A tryptophan, set in a helix a few residues from a histidine, marked the site studied here on the sugar-specific transcriptional regulator TrmB from unclassified Halobacteriales. The binder was a nanobody of 120 residues. All structures and binding outcomes below came from computation, and none was measured.

Target sequence: MSLGNADLRSDRTRSPAAFLLDEPDACHAYAWLFRHGPATVATYVEAVGQNERQARFAVDRLHAHGLVHETGEGYETEPIHDVVEGVHVTPGVAAVMAVQLENYAVRKLVRRHGALALAQAVKCWPQIQAGTLRSRDVGAVLGIGQHDGVTATNALRAVEEYLAIDPAIEDLPRPEKPAARERGH

Starting nanobody: DVQLVESGGGLVQPGGSLRLSCAASGDFIINSPMGWYRQAPGKQRELVATIDDDDKTDYADSVKGRFTISRDNAKNTVYLQMNSLRPEDTAVYYCNAVRRRLFEPPEDYWGQGTLVTVSS

Predicted complex (target, then binder):
Amino acid sequence: MSLGNADLRSDRTRSPAAFLLDEPDACHAYAWLFRHGPATVATYVEAVGQNERQARFAVDRLHAHGLVHETGEGYETEPIHDVVEGVHVTPGVAAVMAVQLENYAVRKLVRRHGALALAQAVKCWPQIQAGTLRSRDVGAVLGIGQHDGVTATNALRAVEEYLAIDPAIEDLPRPEKPAARERGH
Amino acid sequence: DVQLVESGGGLVQPGGSLRLSCAASGDFIINSPMGWYRQAPGKQRELVATIDDDDKTDYADSVKGRFTISRDNAKNTVYLQMNSLRPEDTAVYYCNAVRRRLFEPPEDYWGQGTLVTVSS
């Protein structure tokens, strides 16, 4: 990091939520451990067919940020207590962020709109499941355009089983049209 | 479901060229990692060339400089251009696609193969 571009608030101990939003590999490990833990790194690697060095690095960073703790049976997740710009990063959000690892269109969405745009899609999930919000309308709600709204909806469906076990999703604020509410940013 | 169909195999003289095609159909995700493998009689199937979801390519040492893998996403087709063919390139060539599964091991799909014979 260049000293000329250093953010004085940028330090080695980013908040747990901010760390996860930047790190799809860490999100993947966190979401998996939330659903399947406690578990060792070896069990995680075998279950998902991931590179062992990358998996150990991801879990080590989760541990350094207080997102997991070690037990006699392996790693267990810790709750995420903080928010990033008003966005709650829940285990379900981590699962959705991890879709970037295998889905090119989702990576492009994040490049175009940022990680928070994808994270915010999770608050649409209860309405999508109820049939009161269609995939073609998700983009308008999130302010990301119709094509990327469909992409975000597909990312949610890809991790439905992880969203289903995340108790925090039902407590998320229902989405509003961001352009009408967020005038002037 | 995913189906892979190879074509373009045949008999060619040493030094000749062939172009193999692999058309993907079904519920296939565009930009999936794909590759070509080959199996000579009595031998294990071996990697020939791969192309990943970012279009980065990799080759077995035995074919570097002679074979080129490429992809046409509009046609859901992957190609193997084989130049300067040698008798030891004789094999059944198989197309492979990797279906990524986010929280499970990736799933491999295989075509039925196309025979390449390099013989005078």
């Amino acid at each position: 990091m260049s000293l000329g571009n250093a953010d004085l608030r940028s330090d080695r101990t980013r908040s747990p939520a901010a760390f996860l939003l930047d790190e799809p590999d860490a999100c993947h490990a966190y979401a998996w451990l939330f659903r399947h833990g406690p578990a060792t790194v070896a069990t995680y690697v075998e279950a998902v067919g991931q590179n062992e060095r990358q998996a150990r690095f991801a879990v080590d960073r989760l541990h350094a940020h207080g997102l997991v703790h070690e037990t006699g049976e392996g790693y267990e997740t810790e709750p995420i207590h903080d928010v990033v710009e008003g966005v709650h990063v829940t285990p379900g959000v981590a699962a959705v962020m991890a879709v970037q690892l295998e889905n090119y269109a989702v990576r492009k969405l994040v490049r175009r709109h940022g990680a928070l745009a994808l994270a915010q899609a999770v608050k649409c999930w209860p309405q999508i499941q109820a049939g009161t919000l269609r995939s073609r309308d998700v983009g308008a709600v999130l302010g990301i355009g119709q094509h990327d709204g469909v992409t975000a909806t597909n990312a949610l469906r890809a991790v439905e089983e992880y969203l289903a076990i995340d108790p925090a999703i039902e407590d998320l604020p229902r989405p509003e049209k961001p352009a009408a509410r967020e005038r002037g940013h | 479901d995913v189906q892979l169909v190879e074509s373009g195999g045949g008999l060619v003289q040493p030094g000749g060229s062939l172009r193999l095609s692999c058309a993907a159909s079904g519920d296939f995700i565009i930009n999936s990692p794909m590759g070509w493998y080959r199996q000579a009689p009595g031998k294990q199937r071996e990697l020939v060339a791969t192309i990943d979801d970012d279009d980065k390519t990799d080759y077995a040492d035995s074919v570097k400089g002679r074979f080129t893998i490429s992809r046409d996403n509009a046609k859901n087709t992957v190609y193997l251009q084989m130049n300067s063919l040698r008798p030891e390139d004789t094999a059944v060539y198989y197309c492979n696609a990797v279906r990524r599964r986010l929280f499970e091991p990736p799933e491999d799909y295989w075509g039925q193969g196309t025979l390449v014979t390099v013989s005078s």

Both chains were numbered sequentially, without an antibody numbering scheme. At the start, the binder's CDR3 loop laid L102, F103 and P105 against a largely nonpolar surface that included the target's H28 and W32. The binder's R100 touched the target's E102, and its D53, in CDR2, formed a salt bridge with the target's R107.

## Positions 55 and 58

The first mutant combined D to G at position 55 with D to N at position 58, and was predicted to grip the target more tightly than the starting design. Neither CDR2 position made steady contact before or after, so contacts did not explain the gain. Both edits were carried into the running best.

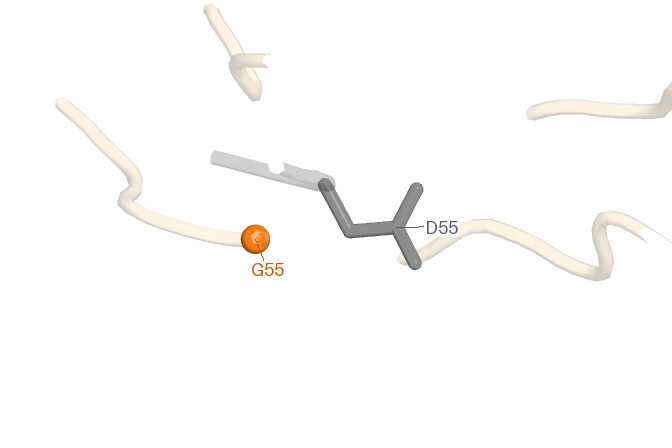
D to G at position 55, with no target residue near enough to draw; close-ups show old side chains in gray, new ones in orange and target residues in blue. The close-ups each come from a single predicted structure, whose polar contacts are dashed; the text follows the consensus of the predictions, so the two can differ.

## Positions 54 and 105

For D to E at position 54 with P to G at position 105, computed binding was lower. The binder's D54 had formed a salt bridge with the target's R107, and its P105 had rested on the target's A47, V48 and G49. The mutant could not be placed reliably. Glutamate kept the charge, so losing proline's rigid ring seemed the likelier cause.

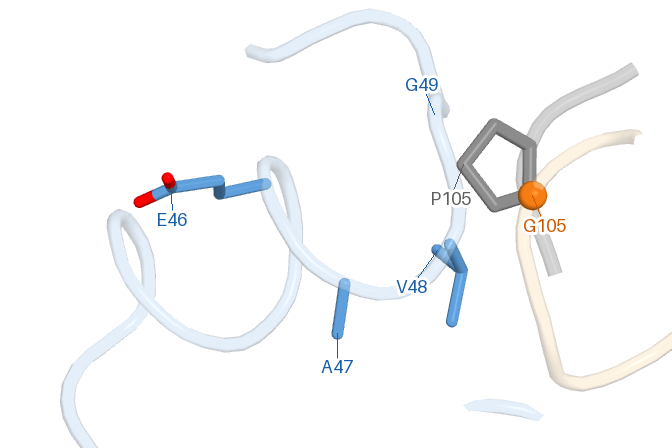
P to G at position 105, beside the target's E46, A47, V48 and G49.

## Position 28

The mutant with F to I at position 28 was predicted to bind about as well as the running best. Neither side chain at this CDR1 position touched the target steadily, and the edit was not kept.

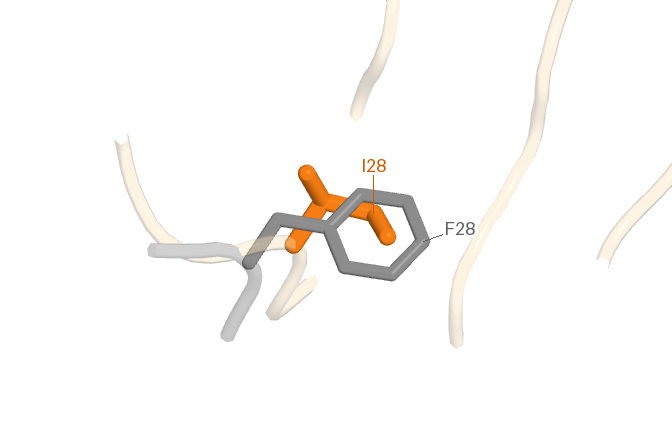
F to I at position 28, with no target residue near enough to draw.

## Positions 100 and 103

With R to Y at position 100 and F to I at position 103, estimated affinity fell far below that of the running best. No dependable complex emerged. The binder's F103 had lain against the target's H28, W32 and Y162, ringed side chains that probably suited a flat phenyl group, although the loss of its R100 may also have mattered.

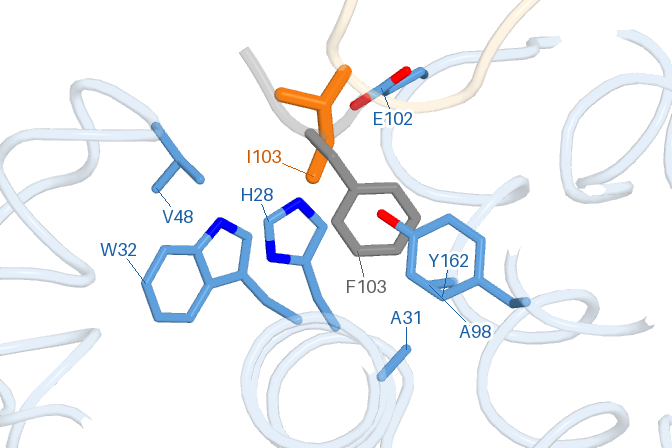
F to I at position 103, among target residues including H28, W32 and Y162.

## Position 100

The form with R to H at position 100 gripped the target less tightly in the prediction. Arginine had lain along the target's E102, which histidine only grazed. A long, positive side chain apparently suited this spot despite the like charge of the target's R107 nearby.

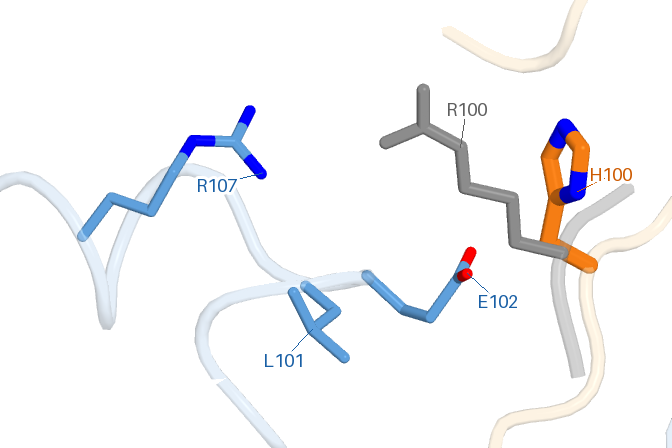
R to H at position 100, near the target's L101, E102 and R107.

## Positions 103 and 106

For F to G at position 103 with P to F at position 106, modelled binding was far lower, and the binder's placement became uncertain. Glycine left no side chain to fill the target's aromatic patch, while a bulky ring replaced a proline that had touched the target's G49. Either could have been responsible.

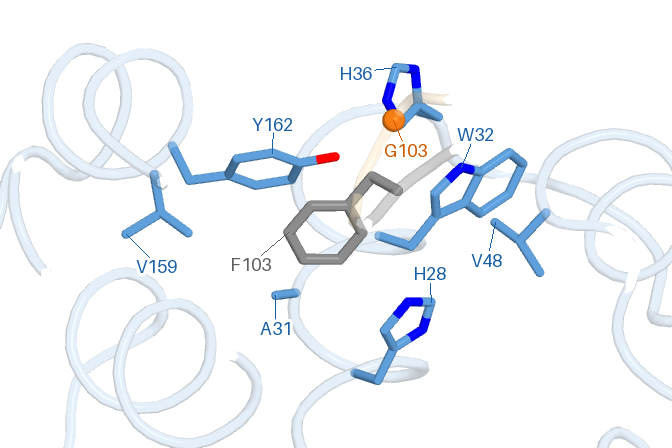
F to G at position 103, near target residues including H28, W32 and Y162.

## Positions 28 and 54

The mutant with F to I at position 28 and D to E at position 54 was predicted to bind better. The binder's I28 made no steady contact. Its E54, one carbon longer than aspartate, kept the salt bridge to the target's R107, added one to R111 and leaned on Y104. Since the edit at position 28 had been neutral alone, this extra reach probably explained the gain. Both edits joined the running best.

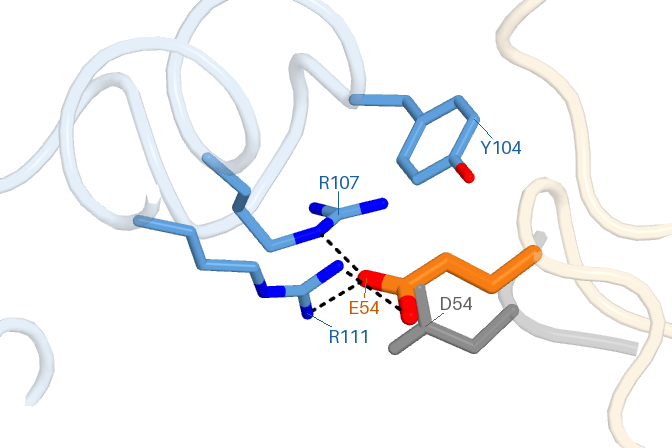
D to E at position 54, with the target's Y104, R107 and R111.

## Positions 54 and 102

With E to L at position 54 and L to Y at position 102, estimated affinity was far lower, and no trustworthy arrangement was found. Leucine could not form salt bridges with the target's arginines. Tyrosine may also have been too large for the space that the binder's L102 had filled among the target's H28, A98, V99 and E102.

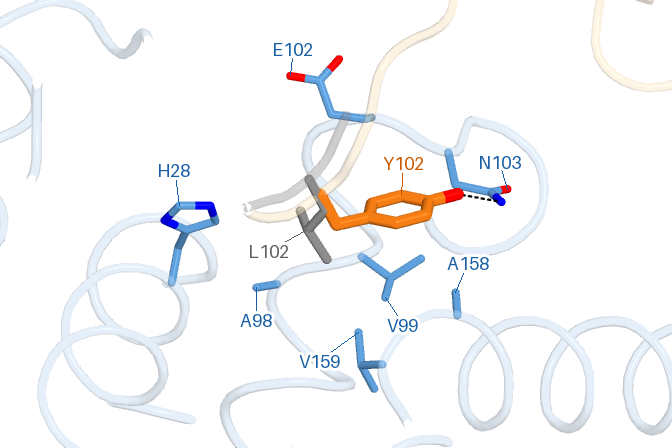
L to Y at position 102, among target residues including H28, A98, V99 and E102.

## Positions 53 and 100

The form with D to Q at position 53 and R to N at position 100 had a much weaker predicted grip. The binder's Q53 lost the salt bridge and merely brushed the target's E102 and R107. Its N100 scarcely reached the target's E102 and lacked arginine's hydrogen bond to the target's L101 backbone. Both lost charges plausibly contributed.

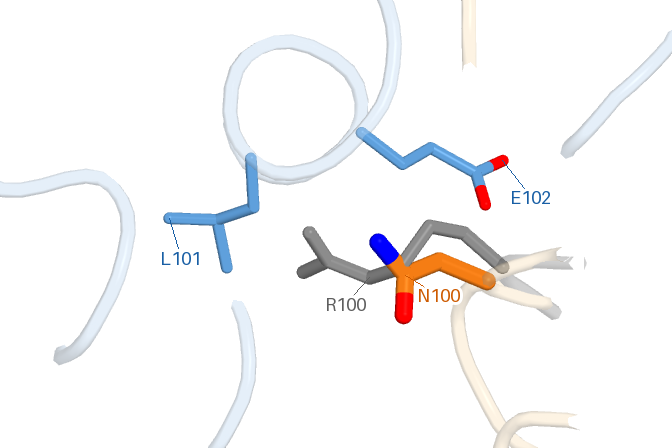
R to N at position 100, beside the target's L101 and E102.

## Position 102

For L to R at position 102, computed binding was lower. Arginine gained a salt bridge to the target's E102 and a hydrogen bond to its A158 backbone. However, it gave up leucine's close fit against the target's H28, A98 and V99, along with a backbone hydrogen bond to the target's E102. The new polar contacts seemed not to repay that loss.

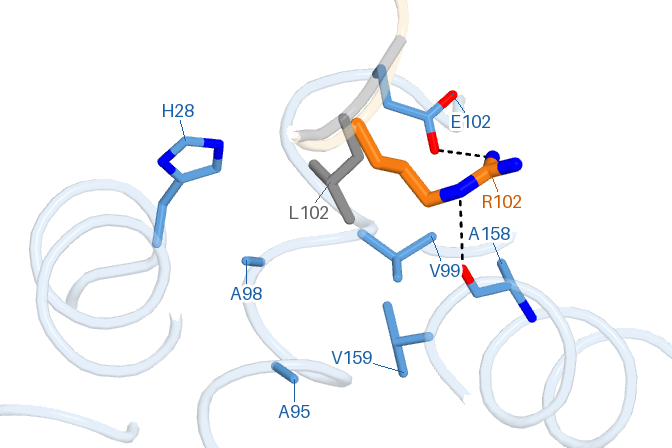
L to R at position 102, among target residues including H28, V99, E102 and A158.

## Positions 102 and 103

The mutant with L to I at position 102 and F to I at position 103 was predicted to bind far worse, and had no reliable position on the target. Both side chains stayed nonpolar, suggesting that shape mattered too. Isoleucine branches close to the backbone and may have fitted poorly at either place.

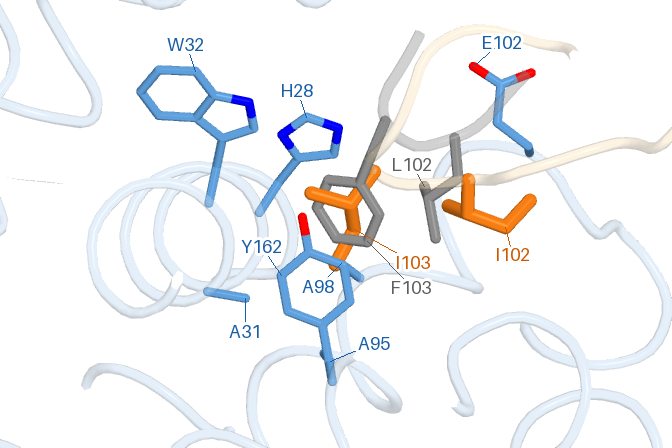
L to I at position 102 and F to I at position 103, near target residues including H28, W32 and A98.

## Positions 103 and 105

With F to I at position 103 and P to N at position 105, estimated affinity was far below that of the running best. The complex was too uncertain to interpret. The edits removed the rings that had met the target's aromatic patch and its A47 to G49 stretch, and their effects could not be separated.

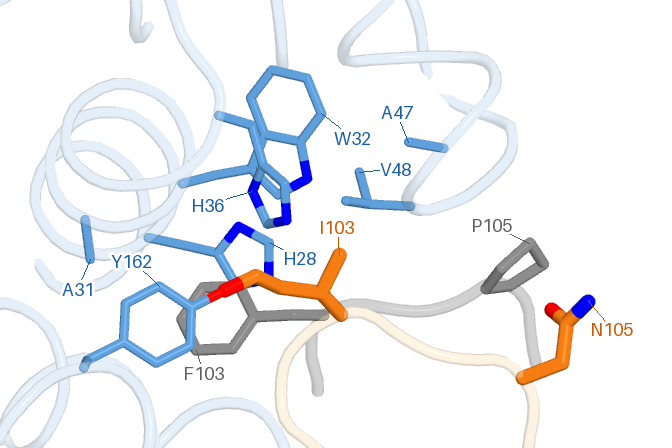
F to I at position 103 and P to N at position 105, near target residues including W32, A47, V48 and Y162.

## Positions 100 and 102

The form with R to W at position 100 and L to R at position 102 was modelled as gripping far less tightly, and could not be positioned with confidence. Arginine at position 102 had cost less alone, so a bulky, uncharged tryptophan beside the target's E102 probably added to the damage.

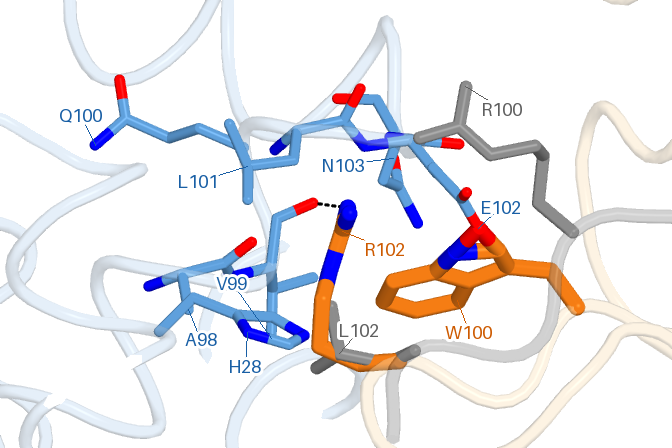
R to W at position 100 and L to R at position 102, near target residues including H28, L101 and E102.

## Position 53

For D to M at position 53, predicted binding was far lower. Methionine made only glancing contact with the target's R107, where aspartate had formed a salt bridge. This lone edit, in line with the earlier glutamine mutant, pointed to a need for negative charge here.

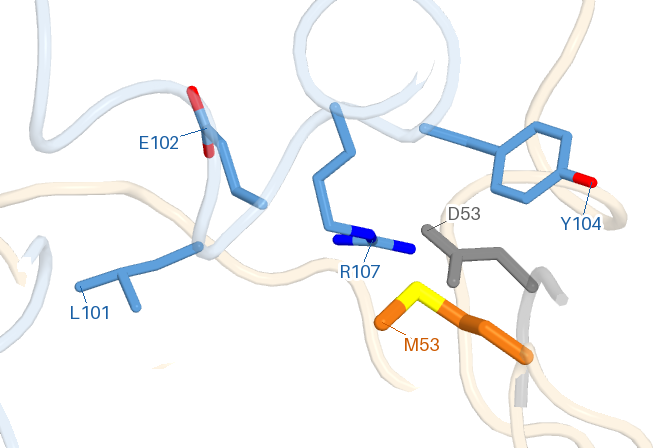
D to M at position 53, near the target's L101, E102, Y104 and R107.

## Position 107

The mutant with E to I at position 107 was predicted to bind better and became the running best. This CDR3 position made no steady target contact in either form, leaving the gain unexplained by contacts.

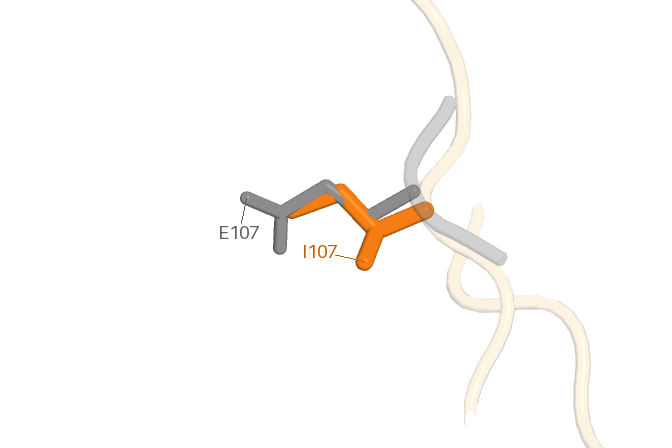
E to I at position 107, with no target residue near enough to draw.

## Positions 103 and 105

With F to Y at position 103 and P to T at position 105, estimated affinity was far lower. The binder's Y103 kept phenylalanine's contacts and added a hydrogen bond to the target's A95 backbone. Its T105 traded proline's nonpolar contacts for a backbone hydrogen bond with the target's A47, and its N31 lost a hydrogen bond to the target's Y104 backbone. Losing the proline, burying a hydroxyl, or both may have outweighed the new bonds.

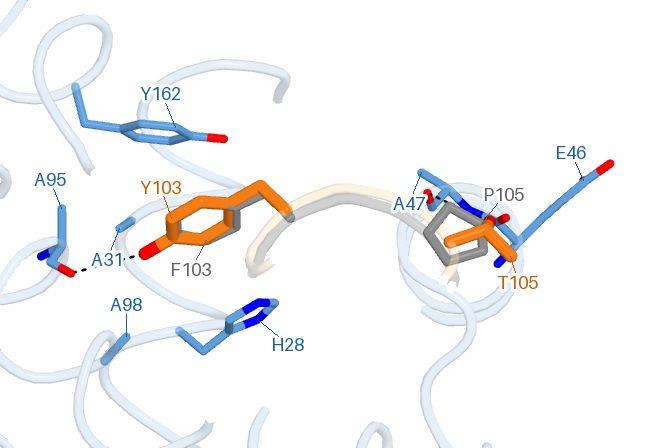
F to Y at position 103 and P to T at position 105, near target residues including H28, A47, A95 and Y162.

## Positions 31 and 102

The form with N to F at position 31 and L to G at position 102 had a far weaker computed grip. The binder's F31, in CDR1, still touched the target's N103 but lost the hydrogen bond to its Y104 backbone. The binder's G102 kept only a backbone hydrogen bond to the target's E102. Elsewhere, the binder's D53 and F103 gained contact with the target's Y104 and A95 respectively, while its P105 left the target's G49. The vacated leucine space was a likely cause, though neither edit was tested alone.

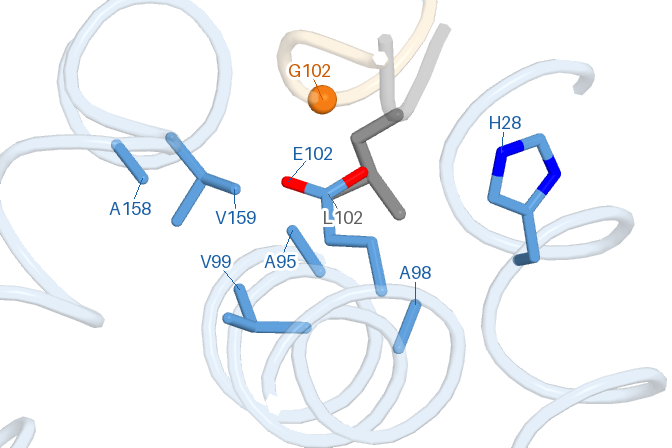
L to G at position 102, among target residues including H28, A98, V99 and E102.

## The resulting design

The best design overall carried F to I at position 28, D to E at position 54, D to G at position 55, D to N at position 58 and E to I at position 107. It was predicted to bind far better than the start, with moderate confidence in its interface.

Final nanobody: DVQLVESGGGLVQPGGSLRLSCAASGDIIINSPMGWYRQAPGKQRELVATIDDEGKTNYADSVKGRFTISRDNAKNTVYLQMNSLRPEDTAVYYCNAVRRRLFEPPIDYWGQGTLVTVSS

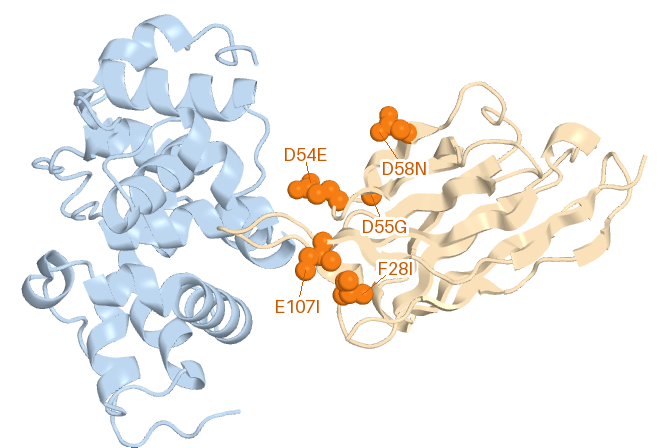
The final complex, with the target in pale blue, the binder in pale orange and side chains differing from the start as orange spheres.

The predictions favored a snug nonpolar CDR3, with the binder's L102 against the target's H28, A98 and V99, its F103 against the target's H28, A31, W32 and Y162, and its P105 against the target's A47 to G49. They also favored complementary charges: the binder's D53 for the target's R107, the longer E54 for both R107 and R111, and the binder's R100 beside the target's E102. The binder's N31 supplied a hydrogen bond to the target's Y104 backbone. Positions 31, 103 and 105 were changed only in pairs of edits, so their individual requirements were less certain.

The predictions argued against neutralizing those charges, reshaping the nonpolar side chains, or trading their fit for extra hydrogen bonds. They left room for gains at positions without steady target contact, where edits at 55 and 58 together, and at 107 alone, removed acidic side chains.